# Side-chain preferences of a minibinder against an Apea-like HEPN domain

A tryptophan sits on a loop of the target, a bacterial Apea-like HEPN domain-containing protein, with an aspartate close by on either side. An 83-residue helical minibinder is modelled over this site. All structures and outcomes described here come from computation, and none from experiment.

Target sequence: MTKEMTEYGRADLIQELLGLSPSVGQKLAAIITFAGSIEYHLERALWKLRRIDPKGVKPDTDARMITDLIAMLETFAASLAPEKEKTLLEGWCKSARSGFTIRHNITHGVAMKFPNTLAYARNPRWHGEVRKREFGDFWADEPTLDLVREAMAVLLRIVIQLSREDVSLKEIASPLALKALRTAGSVLGEFASQDYNPSFEKY

Starting binder: MSEESKKLIKEFYEAVEKYSNQPVNDDDEKFQALKRFLRRVEKQMKKLEKSEDPDEIKAYLILRIAKSFLKSKIALIKQARKS

Computed backbone of the complex, before any changes:
Amino acid sequence: MTKEMTEYGRADLIQELLGLSPSVGQKLAAIITFAGSIEYHLERALWKLRRIDPKGVKPDTDARMITDLIAMLETFAASLAPEKEKTLLEGWCKSARSGFTIRHNITHGVAMKFPNTLAYARNPRWHGEVRKREFGDFWADEPTLDLVREAMAVLLRIVIQLSREDVSLKEIASPLALKALRTAGSVLGEFASQDYNPSFEKY
Amino acid sequence: MSEESKKLIKEFYEAVEKYSNQPVNDDDEKFQALKRFLRRVEKQMKKLEKSEDPDEIKAYLILRIAKSFLKSKIALIKQARKS
Repeated sequence: MTKEMTEYGRADLIQELLGLSPSVGQKLAAIITFAGSIEYHLERALWKLRRIDPKGVKPDTDARMITDLIAMLETFAASLAPEKEKTLLEGWCKSARSGFTIRHNITHGVAMKFPNTLAYARNPRWHGEVRKREFGDFWADEPTLDLVREAMAVLLRIVIQLSREDVSLKEIASPLALKALRTAGSVLGEFASQDYNPSFEKY
Repeated sequence: MSEESKKLIKEFYEAVEKYSNQPVNDDDEKFQALKRFLRRVEKQMKKLEKSEDPDEIKAYLILRIAKSFLKSKIALIKQARKS
């Protein structure tokens, strides 16, 4: 039915050449899917926390980049007393910035095959190019992907609760949630680390 | 490409072959060896970071990926120690 497309495209061969195994692919898909849901629920959480009425309705969260939405939540958290609620929100925002950096390196990076895995390189200059945007990288072996996936799940569960009308911020900031968030933040921070070098920027 | 860059890149590919997708075994000797290797990679990267020589640019980018690999393996051991 799709003979010509399959014969020319050779998707199975391309996946093999890139090191994109089924198990790596499933974990990458989970991470990307979780990130999309996090962004959706973050906007809803901001509506709840800032008492925005969208039905009228150009909420100031509309058409914002994920980093702008995170900054809005940071601003809200800055207004809180230094209690567990503030700790939760500030920790969540810091962890989310790391998680979305990883997502960005995956979705805009060039896959490079290594033995039994792959890495992503965003904005490389393999041929001496000068790039305007910083080089980003992410080592995507399965143990790393497992930790990132679990950390992103923590962020997703918290932001879903933040978006609910029937759960208070005090209830969300439980001892378990705070501990899970500290661990998630450590994981995402370790794997989101990147060296910035403007001389690698091109296009 | 300098001899140190060639040596580090060879060691990187050997380490990838040895450790990719392996379960983390917490071994303090391995942990310290990975940290020493990371410091060598970072030191060489600093020497190369402003070079306009095509071979040195390529070496720098490969060493950047090696740094990412090493930080990943070190982080996995750190996380395992917390459990």

The binder's first and third helices meet at that tryptophan, W139. Each candidate carries mutations made in the parent sequence, meaning the best design so far, and is compared with it.

## The loops around the tryptophan

The first candidate combines Y to E at position 13, M to H at position 45 and S to M at position 68. In helix 1, Y13 rests on target F114, while M45 in helix 2 has no stable contact. In helix 3, S68 hydrogen-bonds to target D137 and the W139 backbone. When these mutations are introduced, predicted binding is weakened. E13 loses the aromatic contact, M68 lies against D137 without either hydrogen bond, and H45 stays off the interface. Either loss could contribute, but their effects cannot be separated.

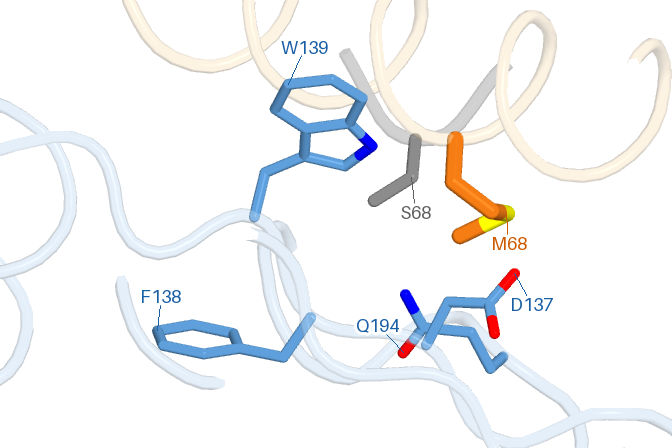
S to M at position 68 beside target D137 and W139, with the old side chain gray, the new one orange and target residues blue. These views use one predicted model apiece and draw its polar contacts as dashes; the text goes by what most predictions agree on, which may be fewer bonds.

The next candidate pairs L to I at position 61 with R to I at position 64. Both original helix 3 residues touch target F135, and R64 forms a salt bridge with D137. With this pair included, the binder is expected to underperform the parent sequence. I61 meets target P124 and W126 instead, while I64 touches F135 and D137 with no charge to offer. The missing salt bridge is a plausible cause.

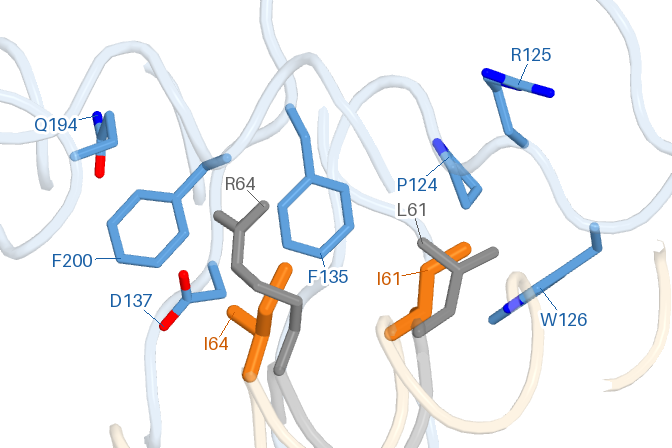
L to I at position 61 and R to I at position 64, with target P124, W126, F135 and D137.

The loop after helix 1 is altered by N to F at position 21, where asparagine hydrogen-bonds to the backbone of target N116 and E142. The binder's modelled grip is thereby loosened. F21 simply leans on N116, and this packing probably fails to repay the lost bonds.

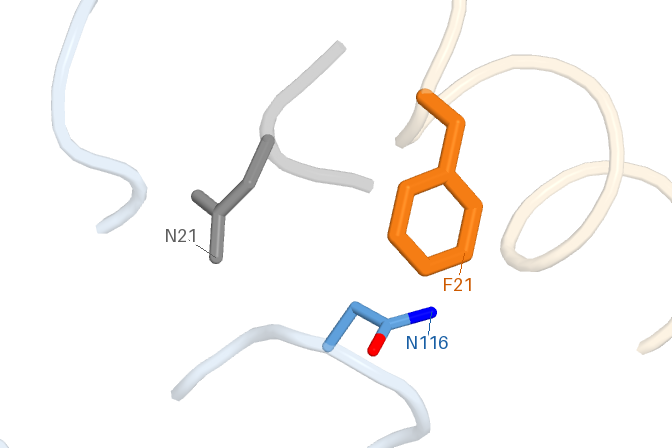
N to F at position 21 beside target N116, with the old binder laid onto the new pose.

## The target's helices and strands

Another candidate carries K to W at position 30, L to N at position 61 and A to F at position 75. K30 in helix 2 has no lasting contact, L61 touches target F135, and A75 in helix 3 meets target E190 and F191. With these mutations, predicted affinity rises, and all three enter the parent sequence. F75 spreads across target L147, S186, V187, E190 and F191. N61 bonds to the target's P124 backbone and touches W126 and F135, while W30 remains unengaged. The pose shifts, and binder K78 loses its salt bridge to E190. Covering a largely nonpolar patch with a ring is an attractive explanation, although no candidate isolates it.

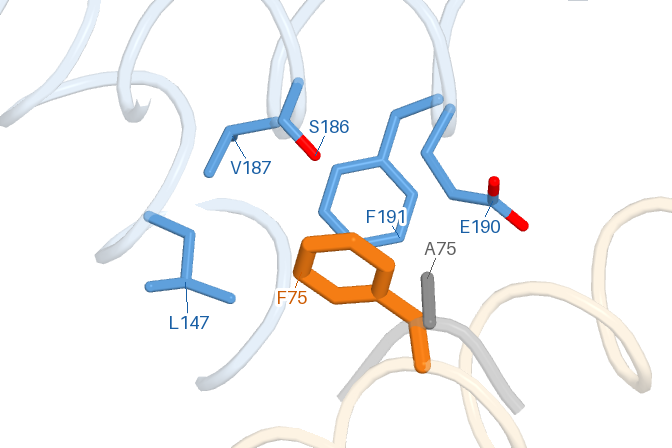
A to F at position 75, with target L147, V187, E190 and F191.

Next come V to A at position 16 and S to Q at position 68. V16 in helix 1 contacts target F114, P115 and W139, and S68 hydrogen-bonds to D137. The pair is predicted to be an improvement and is carried forward. A16 keeps P115 and W139, and Q68 trades the hydrogen bond for packing on D137. Binder Y13, E17 and N21 gain contacts with target P115, N116 and E142, respectively, while some around the start of helix 3 disappear. The smaller alanine may let helix 1 settle closer, though either mutation could be responsible.

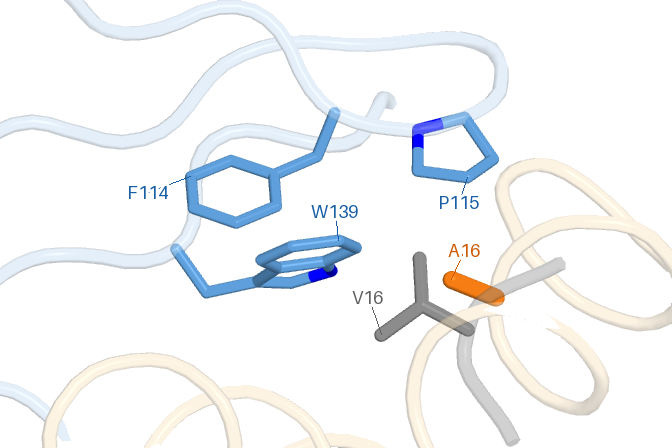
V to A at position 16, with target F114, P115 and W139.

N to L at position 61 replaces the asparagine that bonds to target P124 and touches W126. Here, computed binding gets better, and leucine returns to the parent sequence. It now lies against M112 on a target strand, suggesting that nonpolar packing in this pose is worth more than the hydrogen bond.

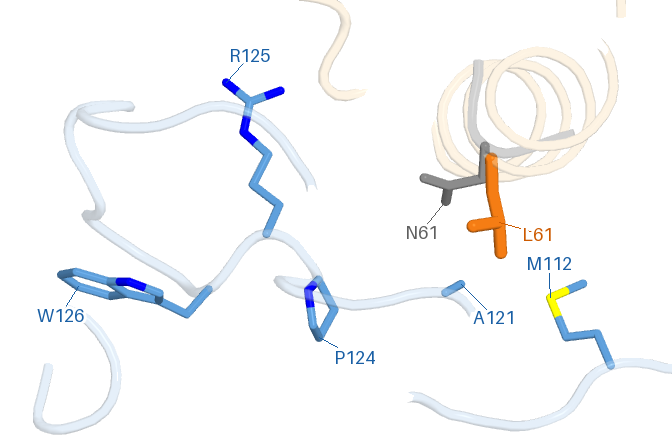
N to L at position 61, with target M112, P124 and W126.

## The middle of helix 3 and the neighbouring loop

F to M at position 69 replaces a ring that rests on target W139. When it is introduced, predicted binding is weakened. M69 still reaches W139, but a flexible chain probably matches the flat indole less well than a ring does.

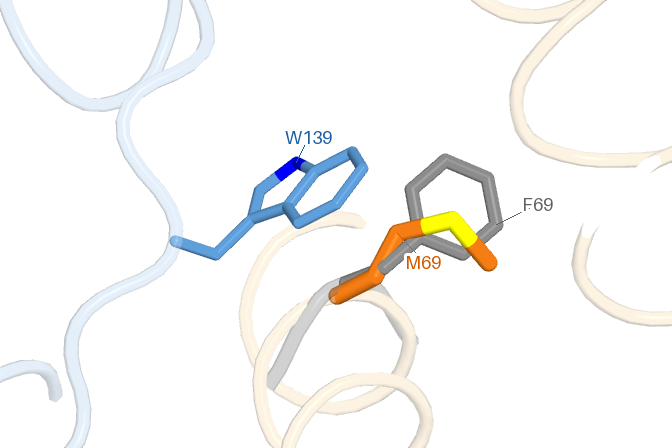
F to M at position 69 beside target W139.

A further candidate combines Q to Y at position 22, L to N at position 61 and F to M at position 69. Loop residue Q22 grazes target P143, while L61 and F69 touch M112 and W139, respectively. With all three included, the binder is expected to fall far short of the parent sequence. Y22 remains peripheral, M69 keeps W139, and N61 exchanges M112 for P124 and W126. Binder S20 and N21 also lose their hydrogen bonds to the target backbone. The changes at 61 and 69 are each unfavourable alone and may compound, leaving the tyrosine's share unknown.

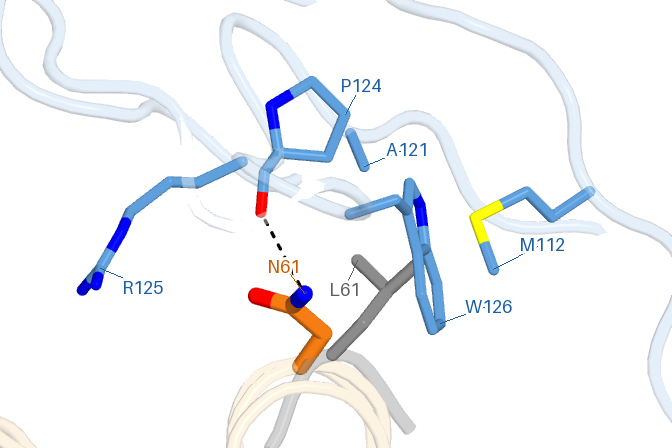
L to N at position 61, with target M112, P124 and W126.

The binder is next altered by S to T at position 72, where serine hydrogen-bonds to target T144 and touches F191. Its modelled grip is greatly loosened. T72 contacts W139, T144 and F191 but lacks the hydrogen bond. In this confined space, the extra methyl group may push the hydroxyl out of alignment.

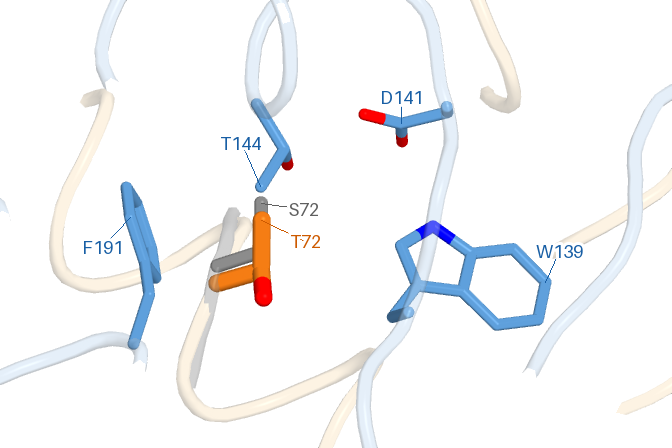
S to T at position 72, with target W139, T144 and F191.

Q to S at position 22 and K to G at position 71 replace residues that only brush target P143 and E190, respectively. With these mutations, predicted affinity falls. S22 has no persistent contact, and G71 remains marginally near E190. The contacts explain little, though glycine may destabilise helix 3.

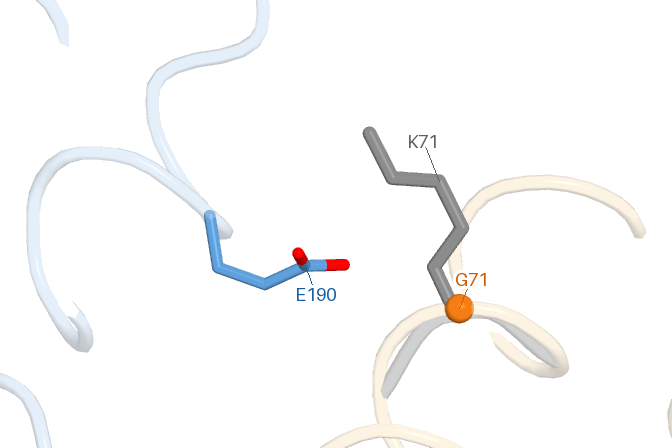
K to G at position 71 near target E190.

## Helix 3 along the aspartate and tryptophan

R to K at position 64 changes an arginine that now touches target F135, forms a salt bridge with D137 and hydrogen-bonds to the R122 backbone. The mutation is a predicted setback. K64 keeps the packing and salt bridge but loses the backbone bond, suggesting that charge alone cannot replace arginine's reach and multiple hydrogen-bond donors.

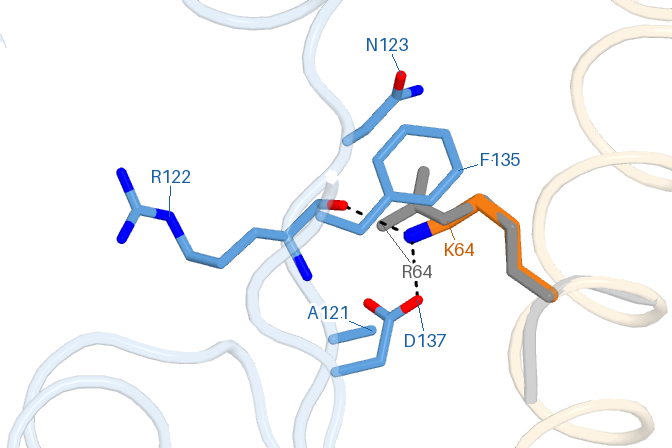
R to K at position 64, with target R122, F135 and D137.

When it comes to F to V at position 69, which replaces the ring against target W139, computed binding gets much worse. No reliable pose emerges, so the new contacts are unknown. Valine is probably too short to cover the indole, and it is also less suited to a helix.

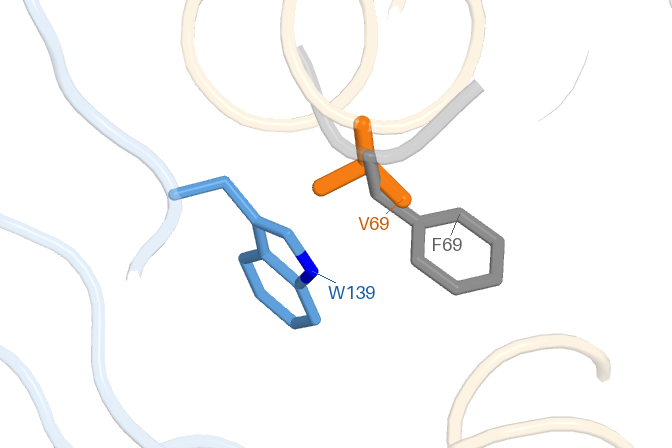
F to V at position 69, with target W139.

I to Y at position 65 changes a residue nestled among target F114, A119, D137 and W139. When it is introduced, predicted binding is sharply weakened. Y65 keeps those neighbours, adds M112 and Y120, and bonds to the Y120 backbone. However, the pose shifts, and binder S20 and N21 lose their bonds to target P115 and N116. The larger ring seems to gain local contacts at the expense of the overall fit.

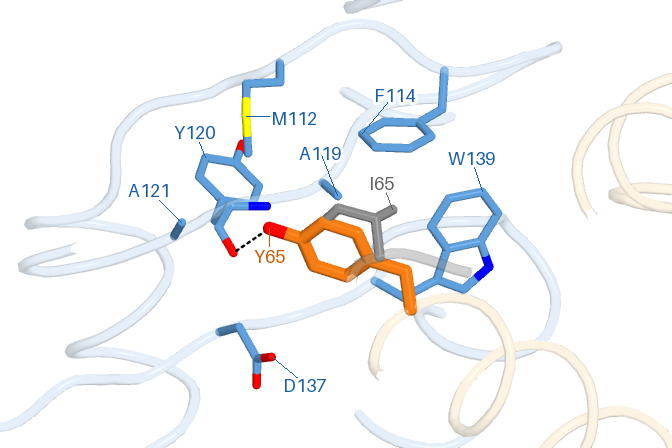
I to Y at position 65, with target M112, F114, Y120 and W139.

R to M at position 64 puts a neutral chain where arginine engages target R122, F135 and D137. As long as it is included, the binder is expected to underperform the parent sequence. M64 retains only F135, and the lost polar interactions probably outweigh the packing that binder K58 and L61 gain nearby.

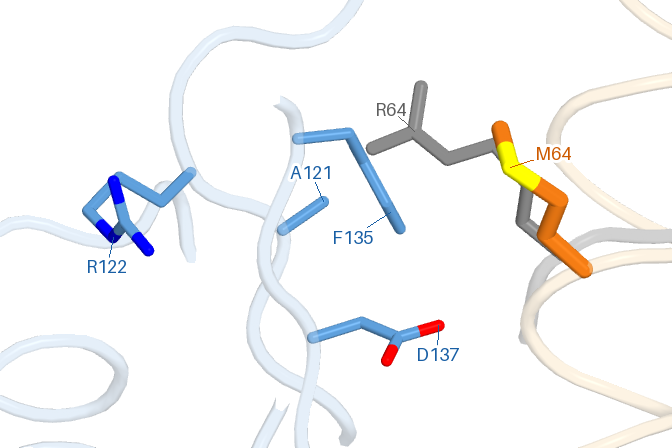
R to M at position 64, with target R122, F135 and D137.

The binder is altered by R to E at position 64, reversing the charge paired with target D137. Its modelled grip is thereby loosened. E64 touches target F135, D137 and Q194, but has neither the salt bridge nor the R122 bond. Those losses are the likely cause, and repulsion from D137 may contribute.

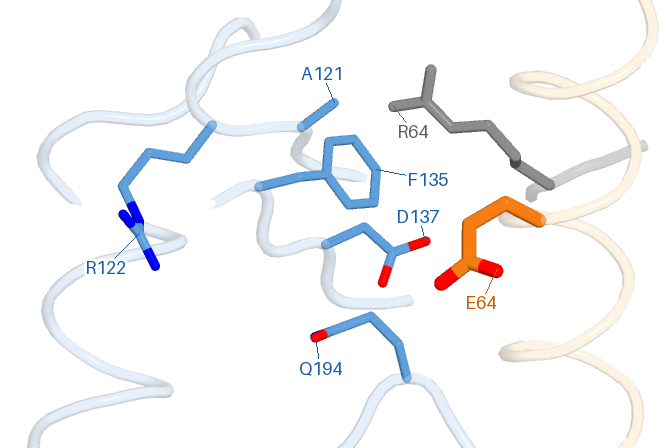
R to E at position 64, with target R122, F135, D137 and Q194.

## The interface as a whole

The best design is the sixth candidate, predicted to bind far better than the starting binder. It carries V to A at position 16, K to W at position 30, S to Q at position 68 and A to F at position 75, with the original leucine restored at 61.

Final binder: MSEESKKLIKEFYEAAEKYSNQPVNDDDEWFQALKRFLRRVEKQMKKLEKSEDPDEIKAYLILRIAKQFLKSKIFLIKQARKS

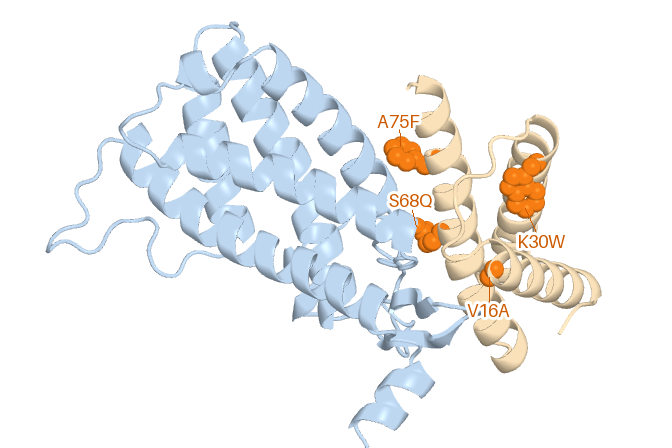
The final complex, with the target pale blue, the binder pale orange and side chains that differ from the start as orange spheres.

The predictions favour a closely fitted nonpolar core, with binder F69 on target W139, I65 between F114 and W139, and L61 on M112. Around it they favour precise polar partners: binder R64 for target D137 and the R122 backbone, S72 for T144, and N21 for the backbone of N116 and E142. A ring at binder position 75, alanine at 16 and glutamine at 68 also belong to the best design, though each is supported only in combination.

The same predictions argue against replacing the ring at 69 with methionine or valine, enlarging 65 to tyrosine or 72 to threonine, placing a ring at 21, and giving up arginine at 64, even for lysine. Added contacts appear to be a poor trade when they displace the hydrogen bonds that seat the binder around the tryptophan.